The target was a recombinase domain-containing protein, possibly just one domain of it. Its binding site was mostly helical, with a few loop residues and both ends of the chain.

Target sequence: MEAATEAILQFLVNKRYIGRRHFPEKKLISSRTKWLSKEERRAFEKEYKTLLSENYLTRTKKRTGKGTEWHIALNPRKIREIYEVL

Starting antibody Fv, heavy and light variable domains: VH: QVQLVQSGAEVKKPGSSVKVSCKASGGTFTDYFMHWVRQAPGQGLEWIGRIRPDSGYTNYNQKFKGRATITADKSTSTAYMELSSLRSEDTAVYYCARRKMFSPKSGLYWGQGTLVTVSS VL: QIQLTQSPSSLSASVGDRVTITCSASSSVIFLYWYQQKPGKAPKAWIYYTDDLESGVPSRFSGSGSGTDYTLTISSLQPEDFATYYCQQNLQGPRTFGGGTKVEIK

Folding the sequences together gives this model.
Amino acid sequence: MEAATEAILQFLVNKRYIGRRHFPEKKLISSRTKWLSKEERRAFEKEYKTLLSENYLTRTKKRTGKGTEWHIALNPRKIREIYEVL
Amino acid sequence: QVQLVQSGAEVKKPGSSVKVSCKASGGTFTDYFMHWVRQAPGQGLEWIGRIRPDSGYTNYNQKFKGRATITADKSTSTAYMELSSLRSEDTAVYYCARRKMFSPKSGLYWGQGTLVTVSS
Amino acid sequence: QIQLTQSPSSLSASVGDRVTITCSASSSVIFLYWYQQKPGKAPKAWIYYTDDLESGVPSRFSGSGSGTDYTLTISSLQPEDFATYYCQQNLQGPRTFGGGTKVEIK
């Protein structure tokens, strides 16, 4: 698991963004991926896409003051699997 | 069957370093975190750190940061923990232990332990 | 880091007794893990996710708790249950263990 992926999962667990409580995706990703090399970014993006496709993360669009943005949370049905990688 | 076989007991002088090995068999080596935990005589368990062998990404207990180095060799399915600047309080049994990543119901598989004795 | 405080540090009990071991966390955790260790041997996983018994663990063992307060209970102590039990958290920071509870035969 890439360092950025682990940091994202740890943040969502620590702040209890699980189930219905979501966090802005772009803000979370940008703050944890700012200084990645090209290769590290590619590895992170592949791993993150897998988390979405395997339903470890849930994603919803929400209205904000600047329009609609994706928000993410941990899937509560997968919390045990997520806990095993922290 | 998953097995972890550790290197043998060592006697070290204060100020030296020790490197403990942990060879894994069974399963795919890169599917598991490898953890290192120690236990001083008559004492409890203390987590040192872990490595993800596929990426080499490590996490350390801050207590050991700067002294502990955890590495993995995918070609030999072996993990290593090196502890430098040894002191008498580092005398302990050092365990490797692994758990399959993203497995919701899988036990830790522990090595047999390696006694490291630090004495003058 | 999250500190775990186990109580008691040791206890003496007779075969057939009900035994309760507590583990208190310095801040809230989601799940707590329990390990059994016998002298000269590596720890064994015993209870996962607060209340899930590892395969092969007798049904006389149970786990419970939430937030900061967790327990391991043995409903009727057997000779093979004399060991040291450790709690562990894996929520954040370094993984930490409780100080252990040694269960001895009276």

All structures here were computed, and every effect on binding was a prediction drawn from them, not a measurement. Residues were numbered sequentially along each chain, without an antibody numbering scheme. Each mutant was compared with the parent, meaning the best design up to that point.

## Mutant 1: heavy R50Y

Heavy R50Y was predicted to bind worse. In the parent, this CDR-H2 arginine formed a salt bridge with target E6, lay against target L86 and hydrogen-bonded to its backbone. The mutant could not be placed reliably, but a neutral tyrosine could not have kept the salt bridge, a likely reason for the loss.

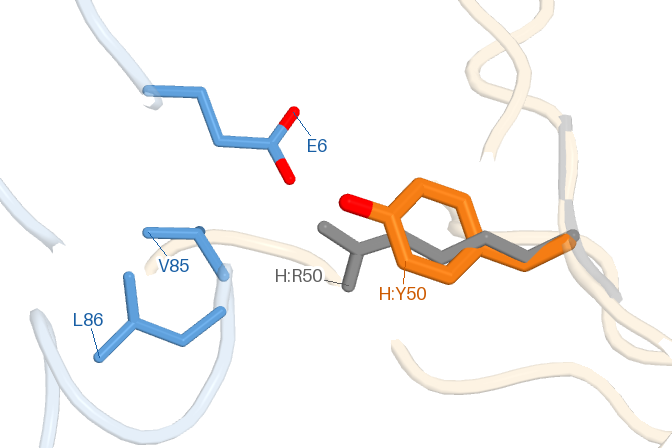
Heavy R50Y laid onto the parent's pose, with the old side chain in gray, the new one in orange, and target E6, V85 and L86 in blue. Dashes in these pictures mark polar contacts in a single prediction; some don't hold up in repeat predictions, and the text doesn't count them.

## Mutant 2: light F31S

With light F31S in CDR-L1, predicted binding was worse. The phenylalanine had rested against target I79, R80 and Y83, while its backbone hydrogen-bonded to Y83. No dependable complex emerged for serine, which was probably too small and polar to cover that patch.

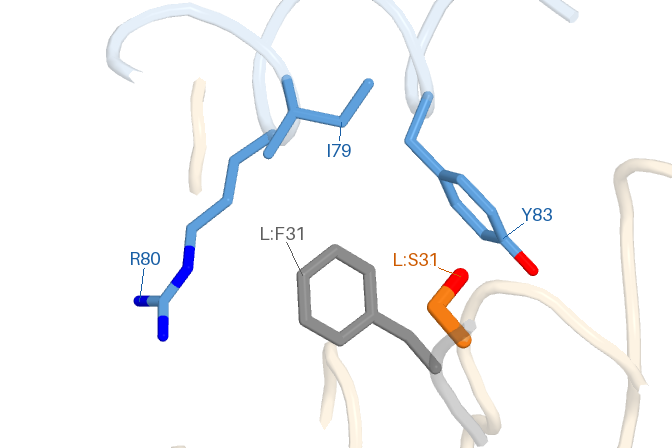
Light F31S overlaid on the parent's pose beside target I79, R80 and Y83.

## Mutant 3: light Y33F

Light Y33F was predicted to bind worse than the parent. This CDR-L1 tyrosine had packed against target Y83 and hydrogen-bonded to target E84. The mutant's placement was uncertain, but only the hydroxyl had been removed, which suggested that its bond to the carboxylate mattered.

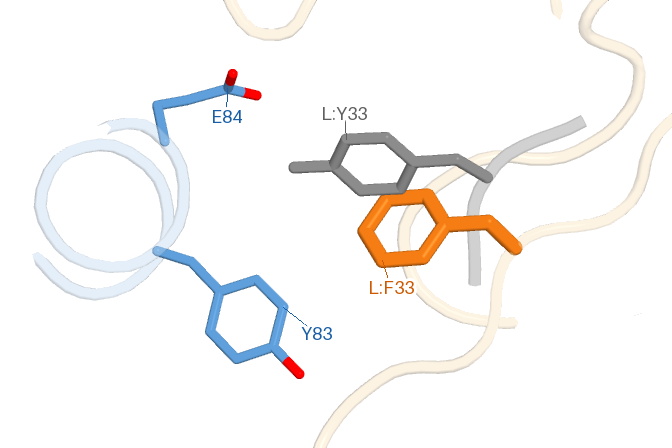
Light Y33F with target Y83 and E84.

## Mutant 4: light D52E

Light D52E, in CDR-L2, was predicted to bind better and became the parent. Both aspartate and glutamate formed a salt bridge with target R80. The extra methylene may have let the charges meet more comfortably, though the contacts themselves did not explain the gain.

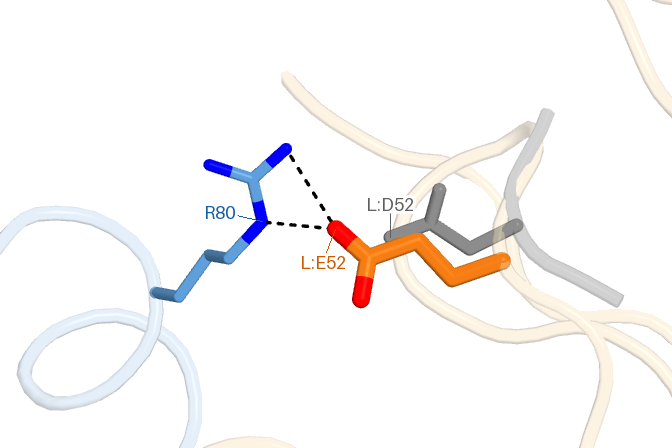
Light D52E next to target R80.

## Mutant 5: heavy F33I

The prediction for heavy F33I was worse binding, so the parent stood. Both side chains at this CDR-H1 position packed against target V85. Elsewhere, heavy R52 gained a salt bridge with target E6 and a hydrogen bond to the backbone of target V85. These added contacts left the decline unexplained.

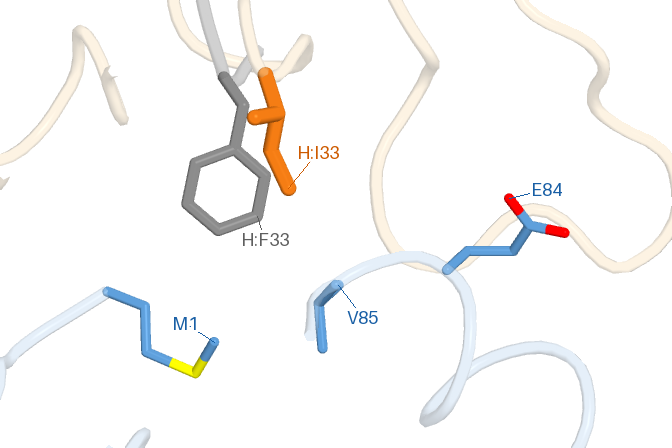
Heavy F33I among target M1, E84 and V85.

## Mutant 6: light F31M

Light F31M was predicted to bind far worse. It removed the ring that had covered target I79, R80 and Y83, and no trustworthy bound arrangement was found. Since methionine and serine both lost ground, the patch seemed to need the flat shape of phenylalanine as well as its hydrophobicity.

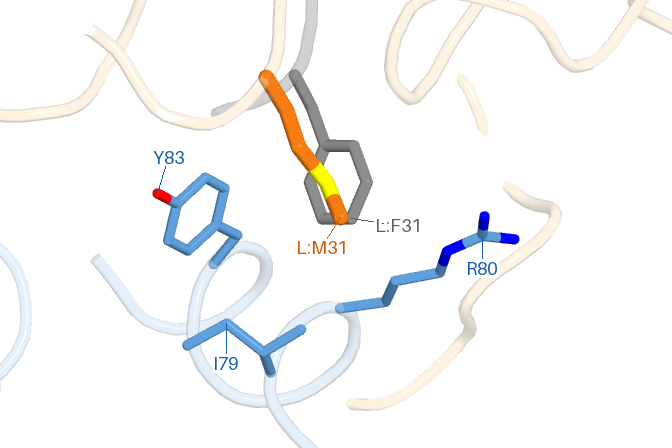
Light F31M beside target I79, R80 and Y83.

## Mutant 7: light L91M

Far worse binding was predicted for light L91M in CDR-L3. The leucine had nestled against target V13 and Y83, with a hydrogen bond from its backbone to target Q10. The methionine's contacts could not be assigned with confidence. A flexible, unbranched chain may have fitted this hydrophobic spot less snugly.

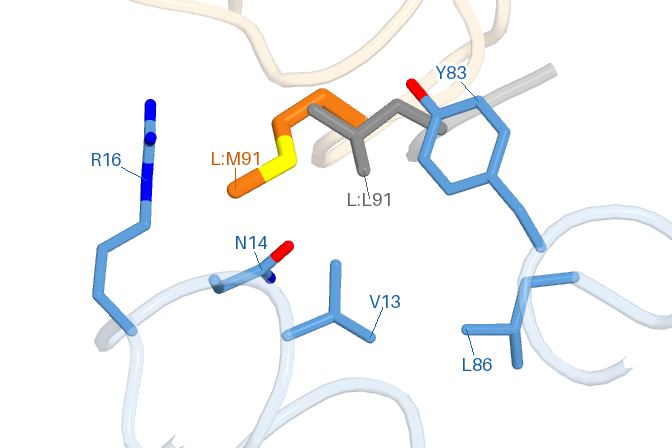
Light L91M with target V13, N14, R16, Y83 and L86.

## Mutant 8: heavy R99S

Heavy R99S was predicted to bind better and was carried forward with light D52E. The CDR-H3 arginine had packed against target E84 and formed a salt bridge with it, whereas serine hardly reached it. Heavy S106 and light Y33 now packed against E84, and heavy N59 gained a hydrogen bond to target E6. Removing the bulky arginine perhaps let its neighbors settle closer, outweighing the lost charge pair.

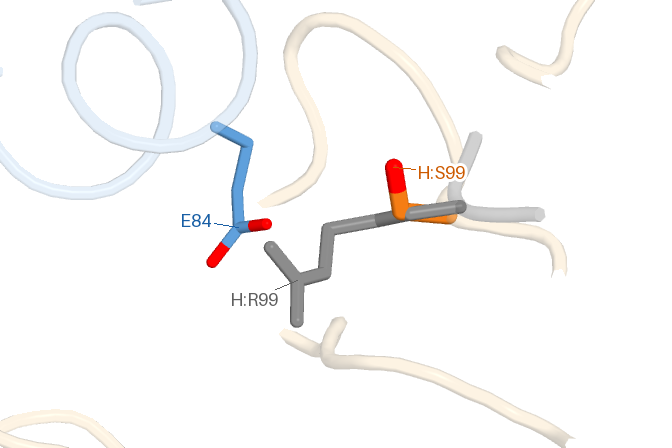
Heavy R99S near target E84.

## Mutant 9: heavy K100A

Heavy K100A left predicted binding essentially unchanged and was not kept. Lysine and alanine at this CDR-H3 position each only grazed target E84, so the long, charged side chain apparently contributed little.

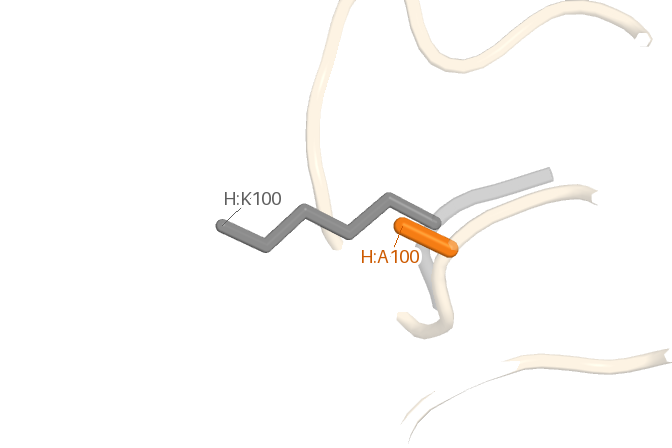
Heavy K100A, with no target residue near enough to be drawn.

## Mutant 10: heavy S103F

For heavy S103F, also in CDR-H3, predicted binding was far worse. The serine had made only glancing contact with target R80, E81 and E84, and the mutant had no well-defined position on the target. A large ring may have crowded the helix or distorted the loop, so sparse contact did not necessarily mean spare room.

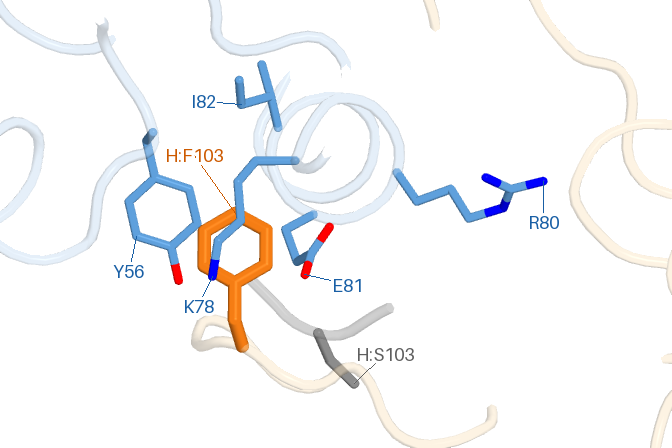
Heavy S103F superimposed on the parent's pose, with target Y56, K78, R80, E81 and I82.

## Mutant 11: heavy R50A

Heavy R50A was predicted to bind far worse. In this parent, the arginine paired with target E6 and hydrogen-bonded to the backbones of target V85 and L86. Alanine's side chain could do neither, and the modeled complex was unreliable. Together with the tyrosine mutant, this pointed to a need for arginine's charge and hydrogen-bond donors.

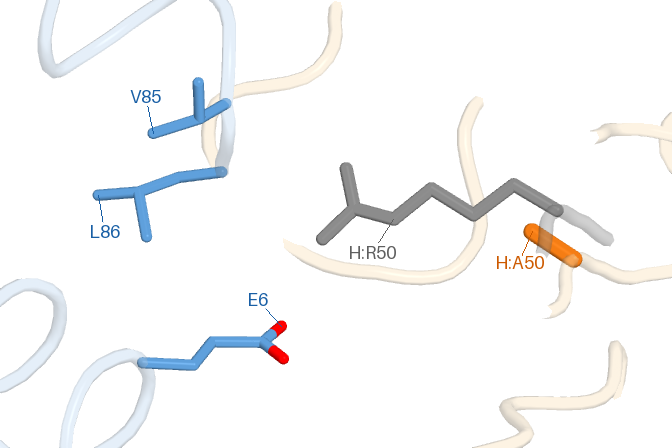
Heavy R50A with target E6, V85 and L86.

## Mutant 12: light Q92M

Light Q92M made predicted binding worse. The CDR-L3 glutamine had hydrogen-bonded to target N14, while methionine merely leaned against it. The asparagine's polar amide was probably better served by another amide than by a nonpolar chain of similar length.

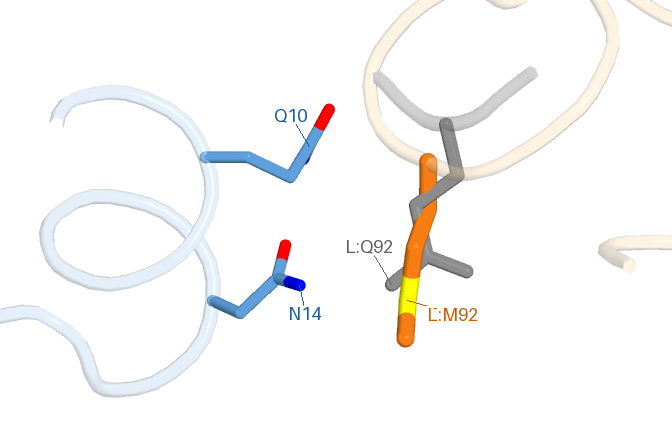
Light Q92M beside target Q10 and N14.

## Mutant 13: light L91Y

The light L91Y mutant was predicted to bind far worse. Leucine had fitted against target V13 and Y83, and with tyrosine the binding orientation became uncertain. The larger, rigid ring presumably mismatched a spot that had also disfavored methionine.

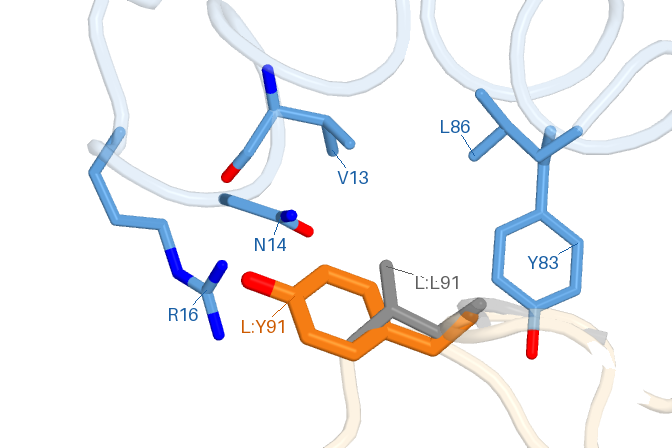
Light L91Y laid onto the parent's pose among target V13, N14, R16, Y83 and L86.

## Mutant 14: light E52Y

Worse binding was predicted for light E52Y, so glutamate stayed. Tyrosine packed against target R80 and hydrogen-bonded to it, but the salt bridge was gone. An opposite charge seemed to suit that arginine better than a neutral ring did.

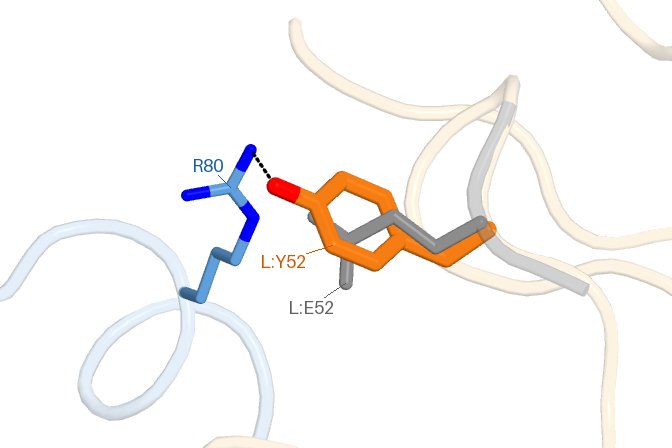
Light E52Y next to target R80.

## Mutant 15: heavy R52F

Heavy R52F was predicted to bind better and became the parent. The CDR-H2 arginine had packed against target M1, hydrogen-bonded to its backbone and formed a salt bridge with target E47. Phenylalanine kept only the packing, but heavy F33 and M101 now also lay against target M1, and heavy S55 hydrogen-bonded to its backbone.

Meanwhile, heavy N59 lost its bond to target E6, and heavy S106 and light Y33 stopped packing against target E84. A more hydrophobic enclosure for the target's methionine plausibly outweighed these losses.

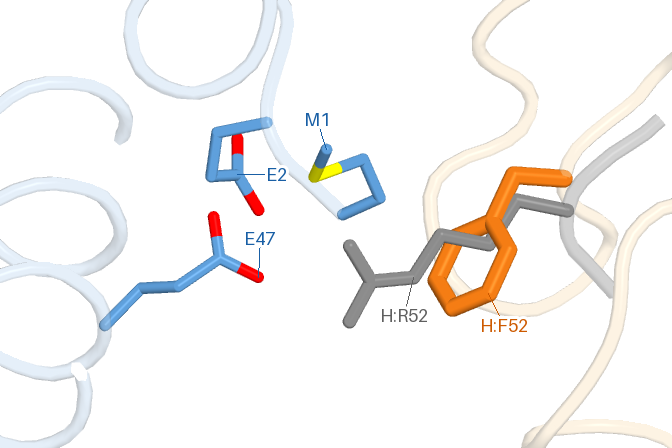
Heavy R52F with target M1, E2 and E47.

## Mutant 16: light L91Y

On the new parent, light L91Y was again predicted to bind far worse. This time its contacts could be read: tyrosine kept the backbone hydrogen bond to target Q10 and the packing against V13, but no longer packed against target Y83. Light I30 also lost its contact with target R16, and light Y49 its bond to the backbone of target R80. The ring appeared to unsettle the light chain's fit beyond its own position.

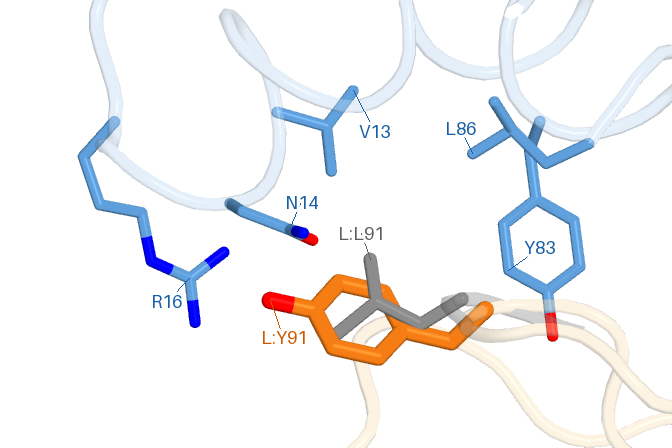
Light L91Y with target V13, N14, R16, Y83 and L86.

## Mutant 17: heavy F33I

On the same parent, heavy F33I was predicted to bind better and was kept. Isoleucine retained the packing against target V85 but gave up target M1. Heavy S55 gained contact with target E2, while light Y49 stopped packing against target Y83.

These contacts did not clearly explain why the outcome of mutant 5 had reversed. The parent had since acquired heavy R99S + heavy R52F, which may have reshaped the surroundings to suit a smaller side chain, but no mutant separated their roles.

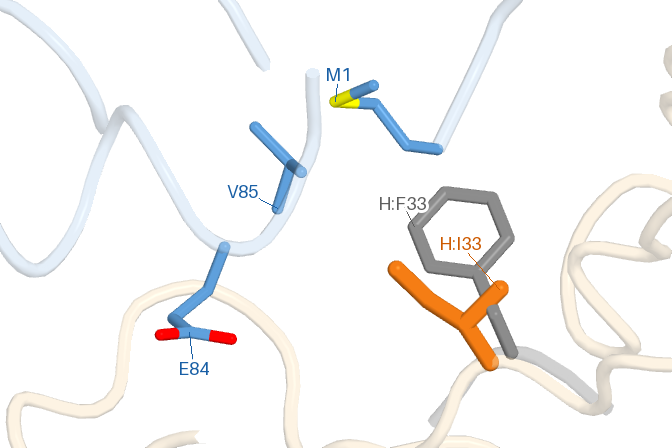
Heavy F33I beside target M1, E84 and V85.

## The resulting design

The best design carried light D52E + heavy R99S + heavy R52F + heavy F33I and was predicted to bind far better than the start.

Final sequence: VH: QVQLVQSGAEVKKPGSSVKVSCKASGGTFTDYIMHWVRQAPGQGLEWIGRIFPDSGYTNYNQKFKGRATITADKSTSTAYMELSSLRSEDTAVYYCARSKMFSPKSGLYWGQGTLVTVSS VL: QIQLTQSPSSLSASVGDRVTITCSASSSVIFLYWYQQKPGKAPKAWIYYTDELESGVPSRFSGSGSGTDYTLTISSLQPEDFATYYCQQNLQGPRTFGGGTKVEIK

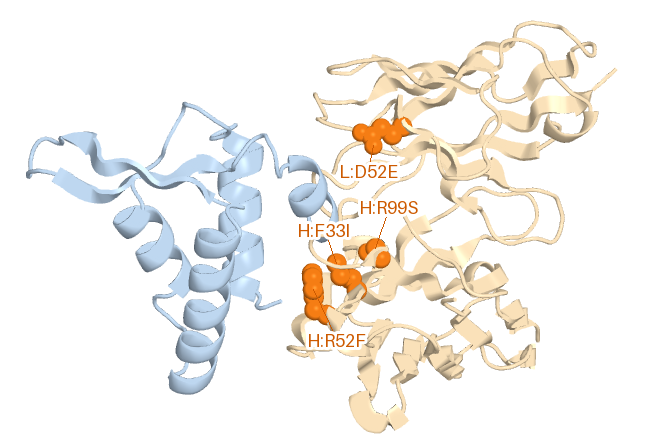
The whole final complex, with the target in pale blue, the binder in pale orange, and side chains that differ from the start as orange spheres.

## What the predictions favored

On the light chain, the predictions favored closely fitting side chains around target Y83: an aromatic ring at light 31 and leucine at light 91. Methionine was a poor substitute at both, as were serine at 31 and tyrosine at 91. The target's polar residues did best with matching partners: the hydroxyl of light Y33 for target E84, glutamate at light 52 for target R80, and glutamine rather than methionine at light 92, near target N14.

On the heavy chain, they favored arginine at 50, linking target E6 to the backbone of target V85 and L86. Target M1 and V85 were covered by a hydrophobic group of heavy I33, F52, M101 and F102, although the last two were never varied and isoleucine helped only once heavy S99 and F52 were present. Serine was preferred to arginine at heavy 99 and to phenylalanine at heavy 103, while heavy 100 accepted lysine or alanine.

Salt bridges thus differed in their predicted worth, since those of heavy R52 and R99 could be traded away at a gain. The changes to avoid were removing the charge of heavy R50 or light E52, dropping the hydroxyl of light Y33, reshaping light F31 or L91, and putting a bulky ring at heavy 103.